# Substitutions in a minibinder against a Leucobacter protein-tyrosine-phosphatase

The binder covered a surface of the Leucobacter protein-tyrosine-phosphatase formed by a helix and neighbouring loops, where prolines, tyrosines and aliphatic side chains lay among charged residues. The starting design, an 88-residue minibinder, met this surface with its first two helices. All structures and outcomes described here were computed, and none was verified in the laboratory.

Target sequence: MSTVDPIRPFRISFVCSGNICRSPMGEVVLRSLAEQAGLGERFVVTSRGTHGYHVGDPADPRTLVALAECGYDGSAHRAAQVSPADIEQHDLLIALDRGHERRLRSLGADPRRLSLLTAFDPERPADPDVFDPYYSDQHSFDEVLAQVERSSAVLLDRLVARMEE

Starting binder: GLGILEAFKSHLEMYLKNDEDVDRENLYKQFKAVVEVVFADDEKAKEEYLKLIEEYKEKFKTSKELIEAYLEVVDAIIERLKKKEASQ

A model of the two together, with the target as the first chain:
């Protein structure tokens, strides 16, 4: 009965600074895309912050608004700071910008398991950093979500392709 | 609606608990987004609350004073929404 054996899920975490604006979008979007594709049991999707300013807080209200307008529900998210255990436990870490990437490397992340989110952006932006919308308006949150969505769709496709080989 | 408002309330409460000096303009932008969604189908209430929260930003000079004022408004909106749901 090998066709019903448990599958060890692929563990992936999105990382930004405070874990209230950008990385919760990645977590919620990728989890939702995987579930819609019938792959919810194949992935464990989390998000973390490089800093602890907001540990325990829900996502920024503007992140929740952007998500809700696109049909996602981010209301269960609670901010958490990345730990050495997280780095060891995740198969892939997705940094929202180069500052996050550098911080994760300084904490011991294997560069072979670390990528910028925009590496998967089909629009190939000249700026590899996902803009930090915290001090901006709702339009910026909506644009960041659109970038997260298209990048996560490509990311999921690549992960699925690897599983089929 | 109510879930997004409760998330904003949680942020405000944590700012007070931690005695944080937060950017008053950013607090306003957060509350503006909440009001626009909560009252998407009630233009009169939307306009009234947007005006009120902007006036409070100008009136209260410290982040602590503004947070406390915004918490009172948030609680009033929550009570309004609960009464509206209960009447259905």
């Amino acid at each position: 009965m090998s066709t019903v054996d448990p599958i060890r899920p692929f563990r992936i975490s999105f990382v930004c600074s405070g874990n209230i604006c950008r990385s919760p979008m990645g977590e919620v979007v990728l989890r939702s895309l995987a579930e819609q594709a019938g792959l919810g049991e194949r992935f464990v999707v989390t998000s973390r912050g490089t800093h602890g300013y907001h540990v325990g807080d829900p996502a920024d209200p503007r992140t929740l608004v952007a998500l809700a307008e696109c049909g996602y529900d981010g209301s269960a998210h609670r901010a958490a700071q990345v730990s050495p255990a997280d780095i060891e436990q995740h198969d892939l870490l997705i940094a929202l910008d180069r500052g996050h990437e550098r911080r994760l490397r300084s904490l011991g992340a294997d560069p072979r398991r670390l990528s910028l989110l925009t590496a998967f952006d089909p629009e190939r932006p000249a700026d590899p950093d996902v803009f930090d919308p915290y001090y901006s308006d709702q339009h910026s949150f909506d644009e960041v979500l659109a970038q997260v969505e298209r990048s996560s769709a490509v990311l999921l496709d690549r992960l699925v392709a690897r599983m089929e080989e | 609606g109510l879930g997004i408002l409760e998330a904003f309330k949680s942020h405000l409460e944590m700012y007070l608990k931690n005695d944080e000096d937060v950017d008053r303009e950013n607090l306003y932008k957060q509350f503006k987004a909440v009001v626009e969604v909560v009252f998407a189908d009630d233009e009169k209430a939307k306009e009234e609350y947007l005006k009120l929260i902007e006036e409070y930003k100008e009136k209260f000079k410290t982040s602590k004073e503004l947070i406390e004022a915004y918490l009172e408004v948030v609680d009033a909106i929550i009570e309004r929404l609960k009464k509206k749901e209960a009447s259905q």

Each design carried one substitution in the binder and was compared with its parent, the best design up to that point.

1. Asp23Met replaced a loop aspartate that only grazed target Tyr135. The design ranked worse. It could not be placed reliably on the target, so no contacts were available to explain the loss.

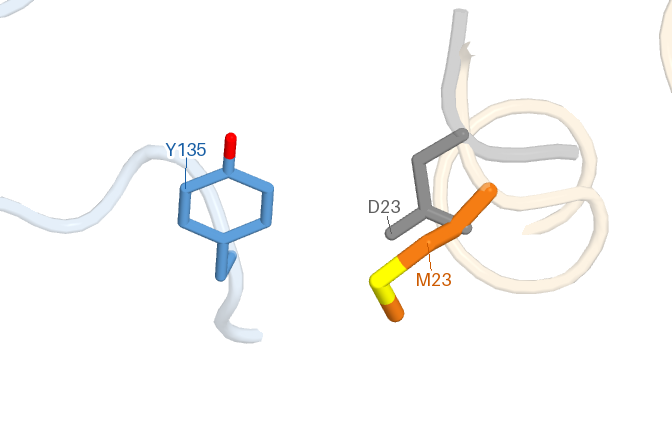
Asp23Met beside target Tyr135, with the old side chain in gray, the new one in orange and the target in blue. Here and below, any dashes link polar atoms that lie close in one sampled model; the text counts only contacts that most of the models share.

2. Gln30Tyr changed a helix 2 glutamine that hydrogen-bonded to target Asp60 and lay against Arg62. The substitution was predicted to be very harmful. No dependable binding mode emerged, possibly because a rigid ring could not reproduce the fit and hydrogen bond of the slender amide.

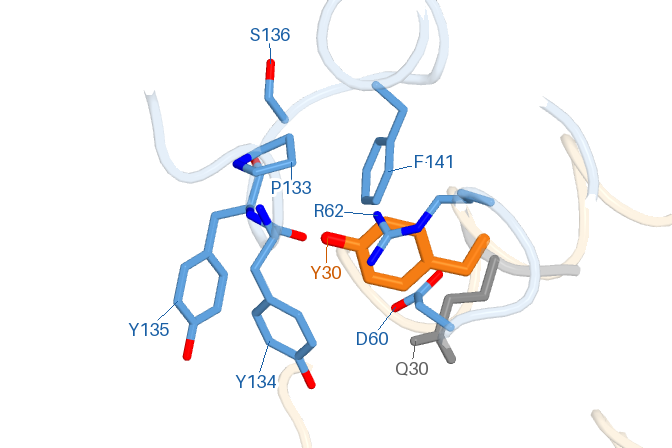
Gln30Tyr laid onto the parent's pose, among target residues including Asp60, Arg62 and Tyr134.

3. Ala7Asp put a carboxylate on helix 1, where the alanine methyl group had rested on target Pro58. The result was a predicted loss. The binder's position became uncertain, and a charged group was probably a poor partner for the nonpolar proline ring.

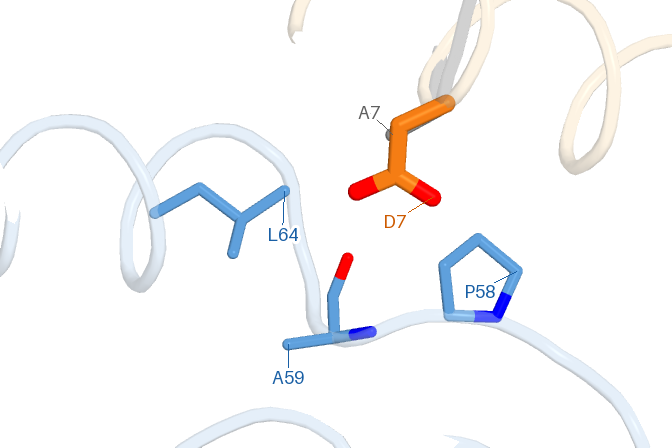
Ala7Asp laid onto the parent's pose, with target Pro58, Ala59 and Leu64.

4. His11Arg replaced a helix 1 histidine that touched target Ile20, Asp57 and Pro61 and hydrogen-bonded to the backbone of Pro58 and Ala59. It was predicted to weaken binding. Arginine kept only the Pro58 bond and the Pro61 contact. Binder Asn26 gained a bond to the backbone of target Tyr134, but binder Gln30 lost its bond to target Asp60. The long side chain apparently fitted this loop less well than the compact imidazole.

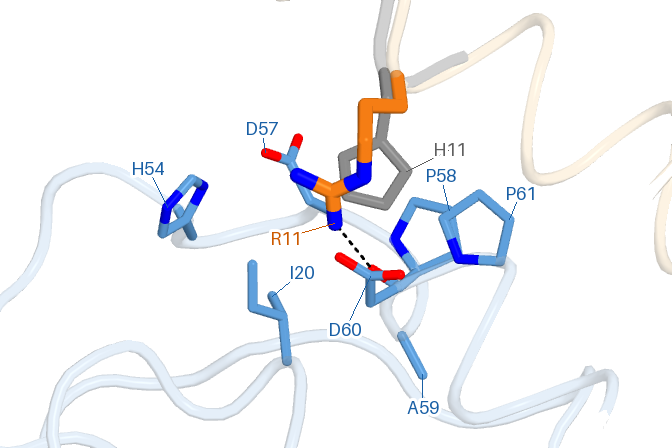
His11Arg with target Ile20, His54 and the stretch from Asp57 to Pro61.

5. Asn26Trp enlarged a residue early in helix 2 that hydrogen-bonded to target Arg62 and contacted Tyr134. This design was inferior by the score. Tryptophan lay against Arg62 alone. Binder Met14 and Val37 reached target His54 and Glu69, respectively, while binder Ile4 lost target Val65 and binder His11 lost target Ile20 and Asp57. The bulky indole may have disturbed the seating of helix 1.

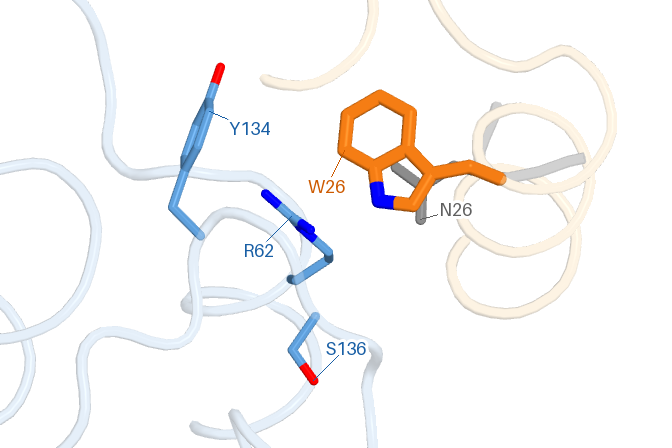
Asn26Trp with the parent laid onto the new pose, beside target Arg62, Tyr134 and Ser136.

6. Glu20His altered a loop glutamate in marginal contact with target Tyr53. It was predicted to be harmless but brought no gain, and the parent was retained. Histidine likewise only brushed Tyr53, consistent with a peripheral position. Binder Gln30 gained packing against target Asp60, and binder Ile4 lost contact with target Leu64.

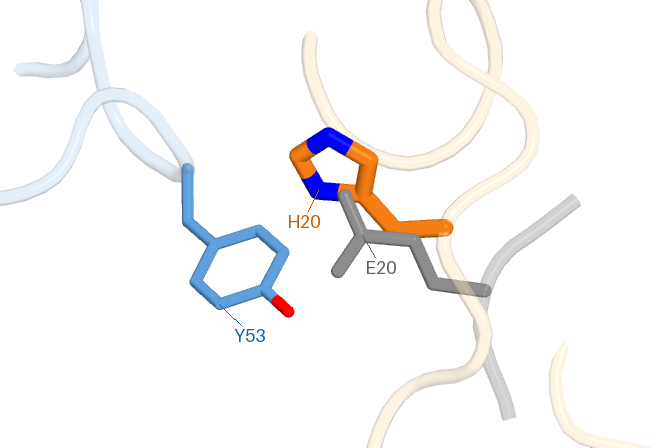
Glu20His beside target Tyr53.

7. Ala33His introduced a ring on helix 2, where alanine lightly touched target Arg62, Val65 and Gln138. The design ranked far worse. Its placement was unreliable, but the alanine's light contacts may have marked a gap too narrow for histidine.

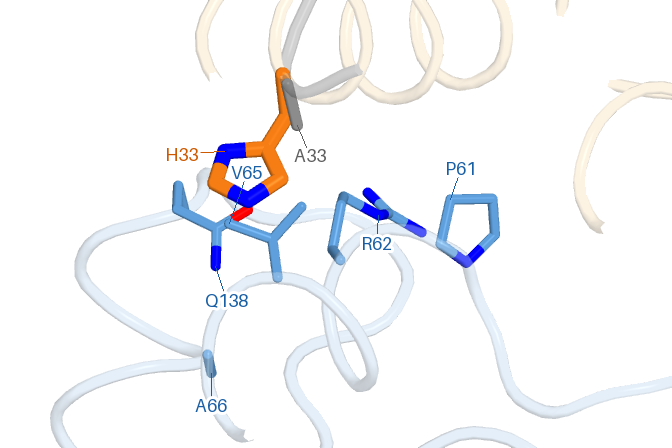
Ala33His laid onto the parent's pose, near target residues including Arg62, Val65 and Gln138.

8. Val34Phe enlarged a helix 2 valine that sat against target Pro61. A large predicted loss followed, and no well-defined complex was obtained. Valine probably filled the available space already, so that added hydrophobic bulk held the surfaces apart.

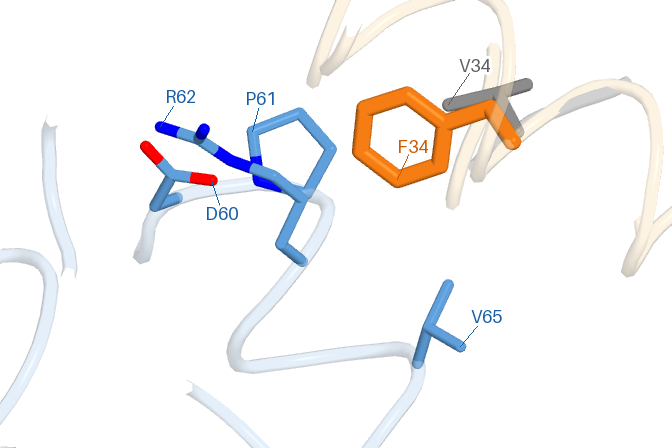
Val34Phe laid onto the parent's pose, with target Asp60, Pro61, Arg62 and Val65.

9. Ile4Leu exchanged isomers at a helix 1 position that contacted target Leu64 and Val65. The substitution was predicted to weaken binding greatly. With no trustworthy pose, the size of the effect remained unexplained, although moving the branch point away from the β-carbon may have spoiled the fit.

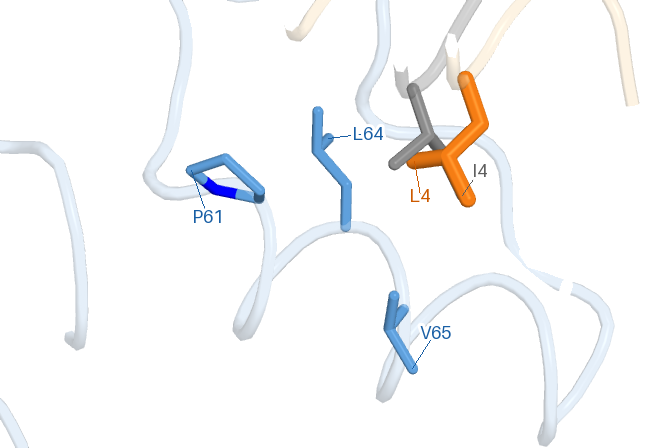
Ile4Leu with target Pro61, Leu64 and Val65.

10. Asn26Pro replaced the helix 2 asparagine that bonded to target Arg62 and touched Tyr134. The design ranked far better and became the parent. Proline gave up the hydrogen bond and nestled against target Tyr134 and Tyr135. Binder Asp23 gained a hydrogen bond to target Tyr135, and binder Gln30 added packing against target Asp60. Proline pairs well with aromatic rings and is often tolerated at the start of a helix. Since tryptophan had also lost the Arg62 bond, the difference probably lay in proline's compact fit against the tyrosines.

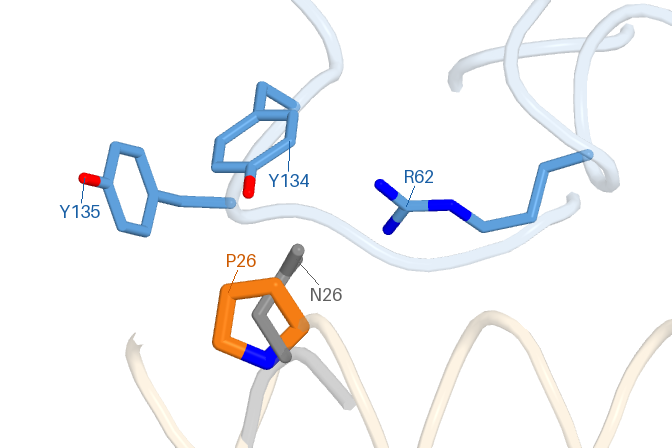
Asn26Pro with target Arg62, Tyr134 and Tyr135.

11. His11Tyr changed the histidine that, in this parent, contacted target Asp57, Pro58 and Pro61 and bonded to the backbone of Pro58 and Ala59. It was predicted to be harmful. Tyrosine still touched both prolines but made no backbone hydrogen bonds, suggesting that ring packing alone was insufficient.

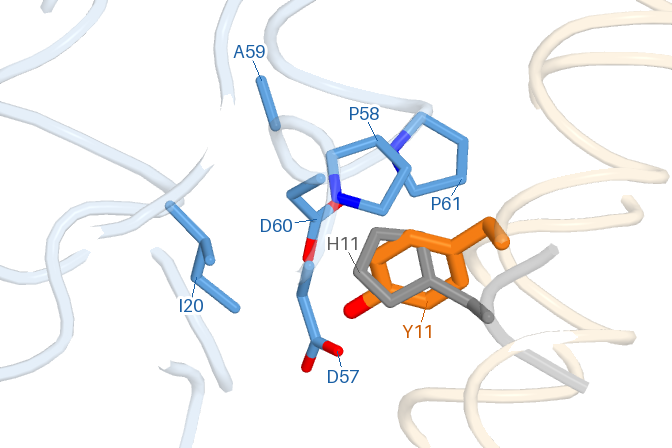
His11Tyr with target Ile20 and the stretch from Asp57 to Pro61.

12. Lys29Phe replaced a helix 2 lysine that now made only glancing contact with target Arg62, Tyr135, Ser136 and Asp137. The design was superior by the score and was carried forward. Phenylalanine settled against target Ser136 and Asp137, while target Pro61 gained contact with binder Ile4 and lost it with binder His11. The flat ring probably covered the loop more closely than the flexible lysine had.

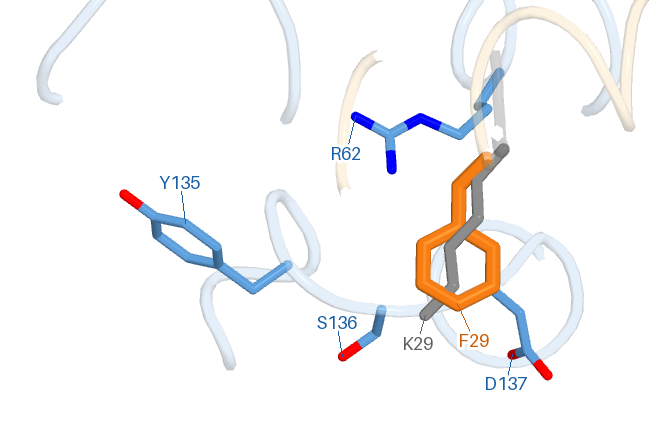
Lys29Phe with target Arg62, Tyr135, Ser136 and Asp137.

13. His11Tyr was made in the parent carrying Pro26 and Phe29, where histidine touched target Ile20, Asp57 and Pro58 and retained its backbone bonds. The predicted loss was large. Tyrosine contacted only target Ile20, and binder Ser10 lost its contact with target Pro58. As with arginine, a larger side chain seemed unable to reproduce histidine's hydrogen-bonding geometry.

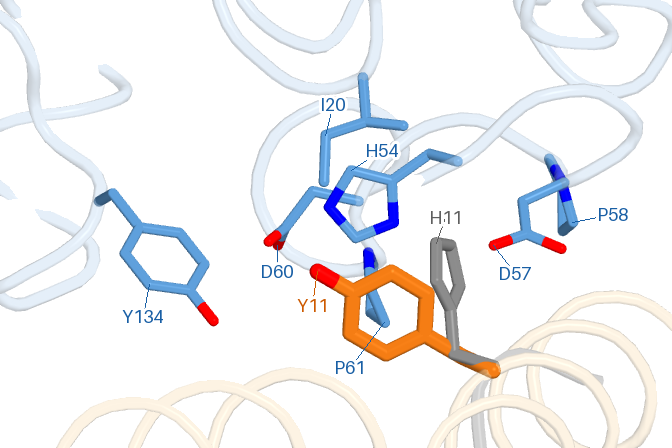
His11Tyr among target residues including Ile20, Asp57, Pro58 and Pro61.

14. Ala7Glu placed a long acidic side chain where alanine met target Pro58. The design ranked far worse. The binder shifted, and the glutamate merely skimmed target Leu64. Binder His11 and Met14 picked up target Pro61 and Pro58, respectively, but binder Ile4 lost target Pro61, Leu64 and Val65, and binder Glu20 approached the like charge of target Asp57. Together with Ala7Asp, this suggested that the site tolerated added size or negative charge poorly, without separating the two.

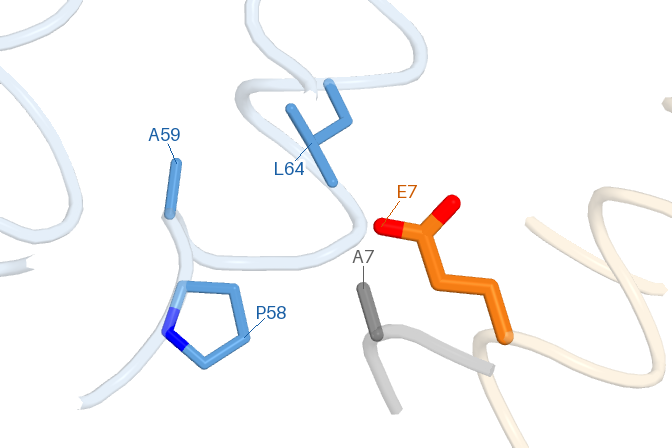
Ala7Glu with target Pro58, Ala59 and Leu64.

15. Ile4Val shortened the isoleucine lying against target Pro61, Leu64 and Val65. The design ranked about the same, and the parent was kept. Valine held Pro61 and Val65 but no longer reached Leu64. The contrast with leucine suggested that β-branching mattered more than length, although the two were tested in different parents.

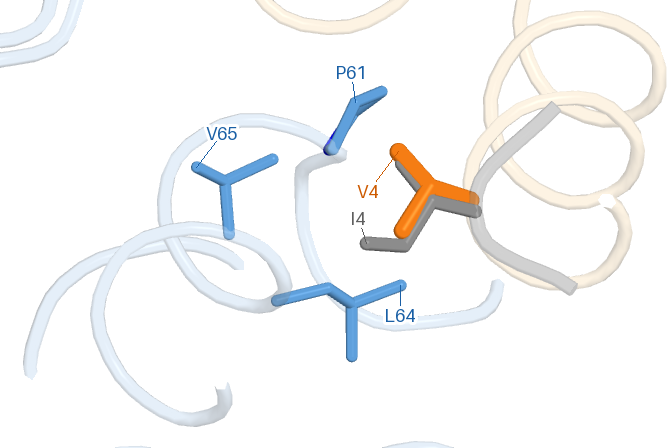
Ile4Val with target Pro61, Leu64 and Val65.

16. Met14Lys put a positive charge on helix 1, where methionine leaned on target Asp57. It was predicted to strengthen binding and was adopted. Lysine preserved that contact, formed a salt bridge with Asp57 and hydrogen-bonded to the backbone of target Tyr53 and Val55. Its ammonium group probably satisfied a carboxylate and backbone carbonyls to which methionine could not donate hydrogen bonds.

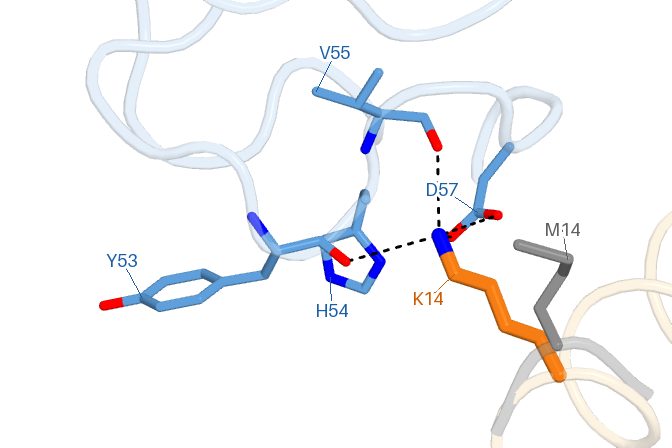
Met14Lys with target Tyr53, His54, Val55 and Asp57.

The best design was Met14Lys + Asn26Pro + Lys29Phe. It ranked far better than the starting design, and its interface was predicted with confidence.

Final binder: GLGILEAFKSHLEKYLKNDEDVDREPLYFQFKAVVEVVFADDEKAKEEYLKLIEEYKEKFKTSKELIEAYLEVVDAIIERLKKKEASQ

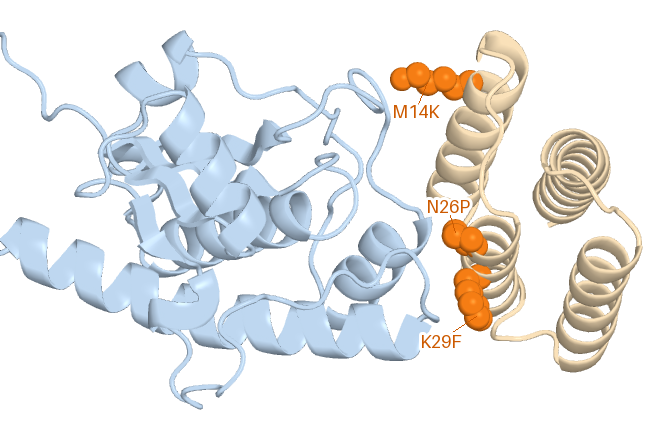
The whole final complex, with the target in pale blue, the binder in pale orange and the side chains that differ from the start as orange spheres.

Overall, the predictions favored a close fit along the target from Pro58 to Val65. On binder helix 1, this meant a β-branched hydrophobic residue at position 4, a small one at position 7, and histidine at position 11 to bond to the target backbone. On helix 2, it meant Gln30 bonded to target Asp60, with compact residues at positions 33 and 34. Binder Phe8, Ser10, Tyr15 and Val37 also lined the final interface but were not varied.

The predicted gains came at the flanking loops. They favored lysine at binder position 14 facing target Asp57, proline at 26 against target Tyr134 and Tyr135, and phenylalanine at 29 over target Tyr135 to Asp137, with binder Asp23 kept as a hydrogen-bond partner for target Tyr135. The predictions disfavored leucine at binder position 4, acidic residues at 7, arginine or tyrosine at 11, methionine at 23, and aromatic rings at 26, 30, 33 and 34.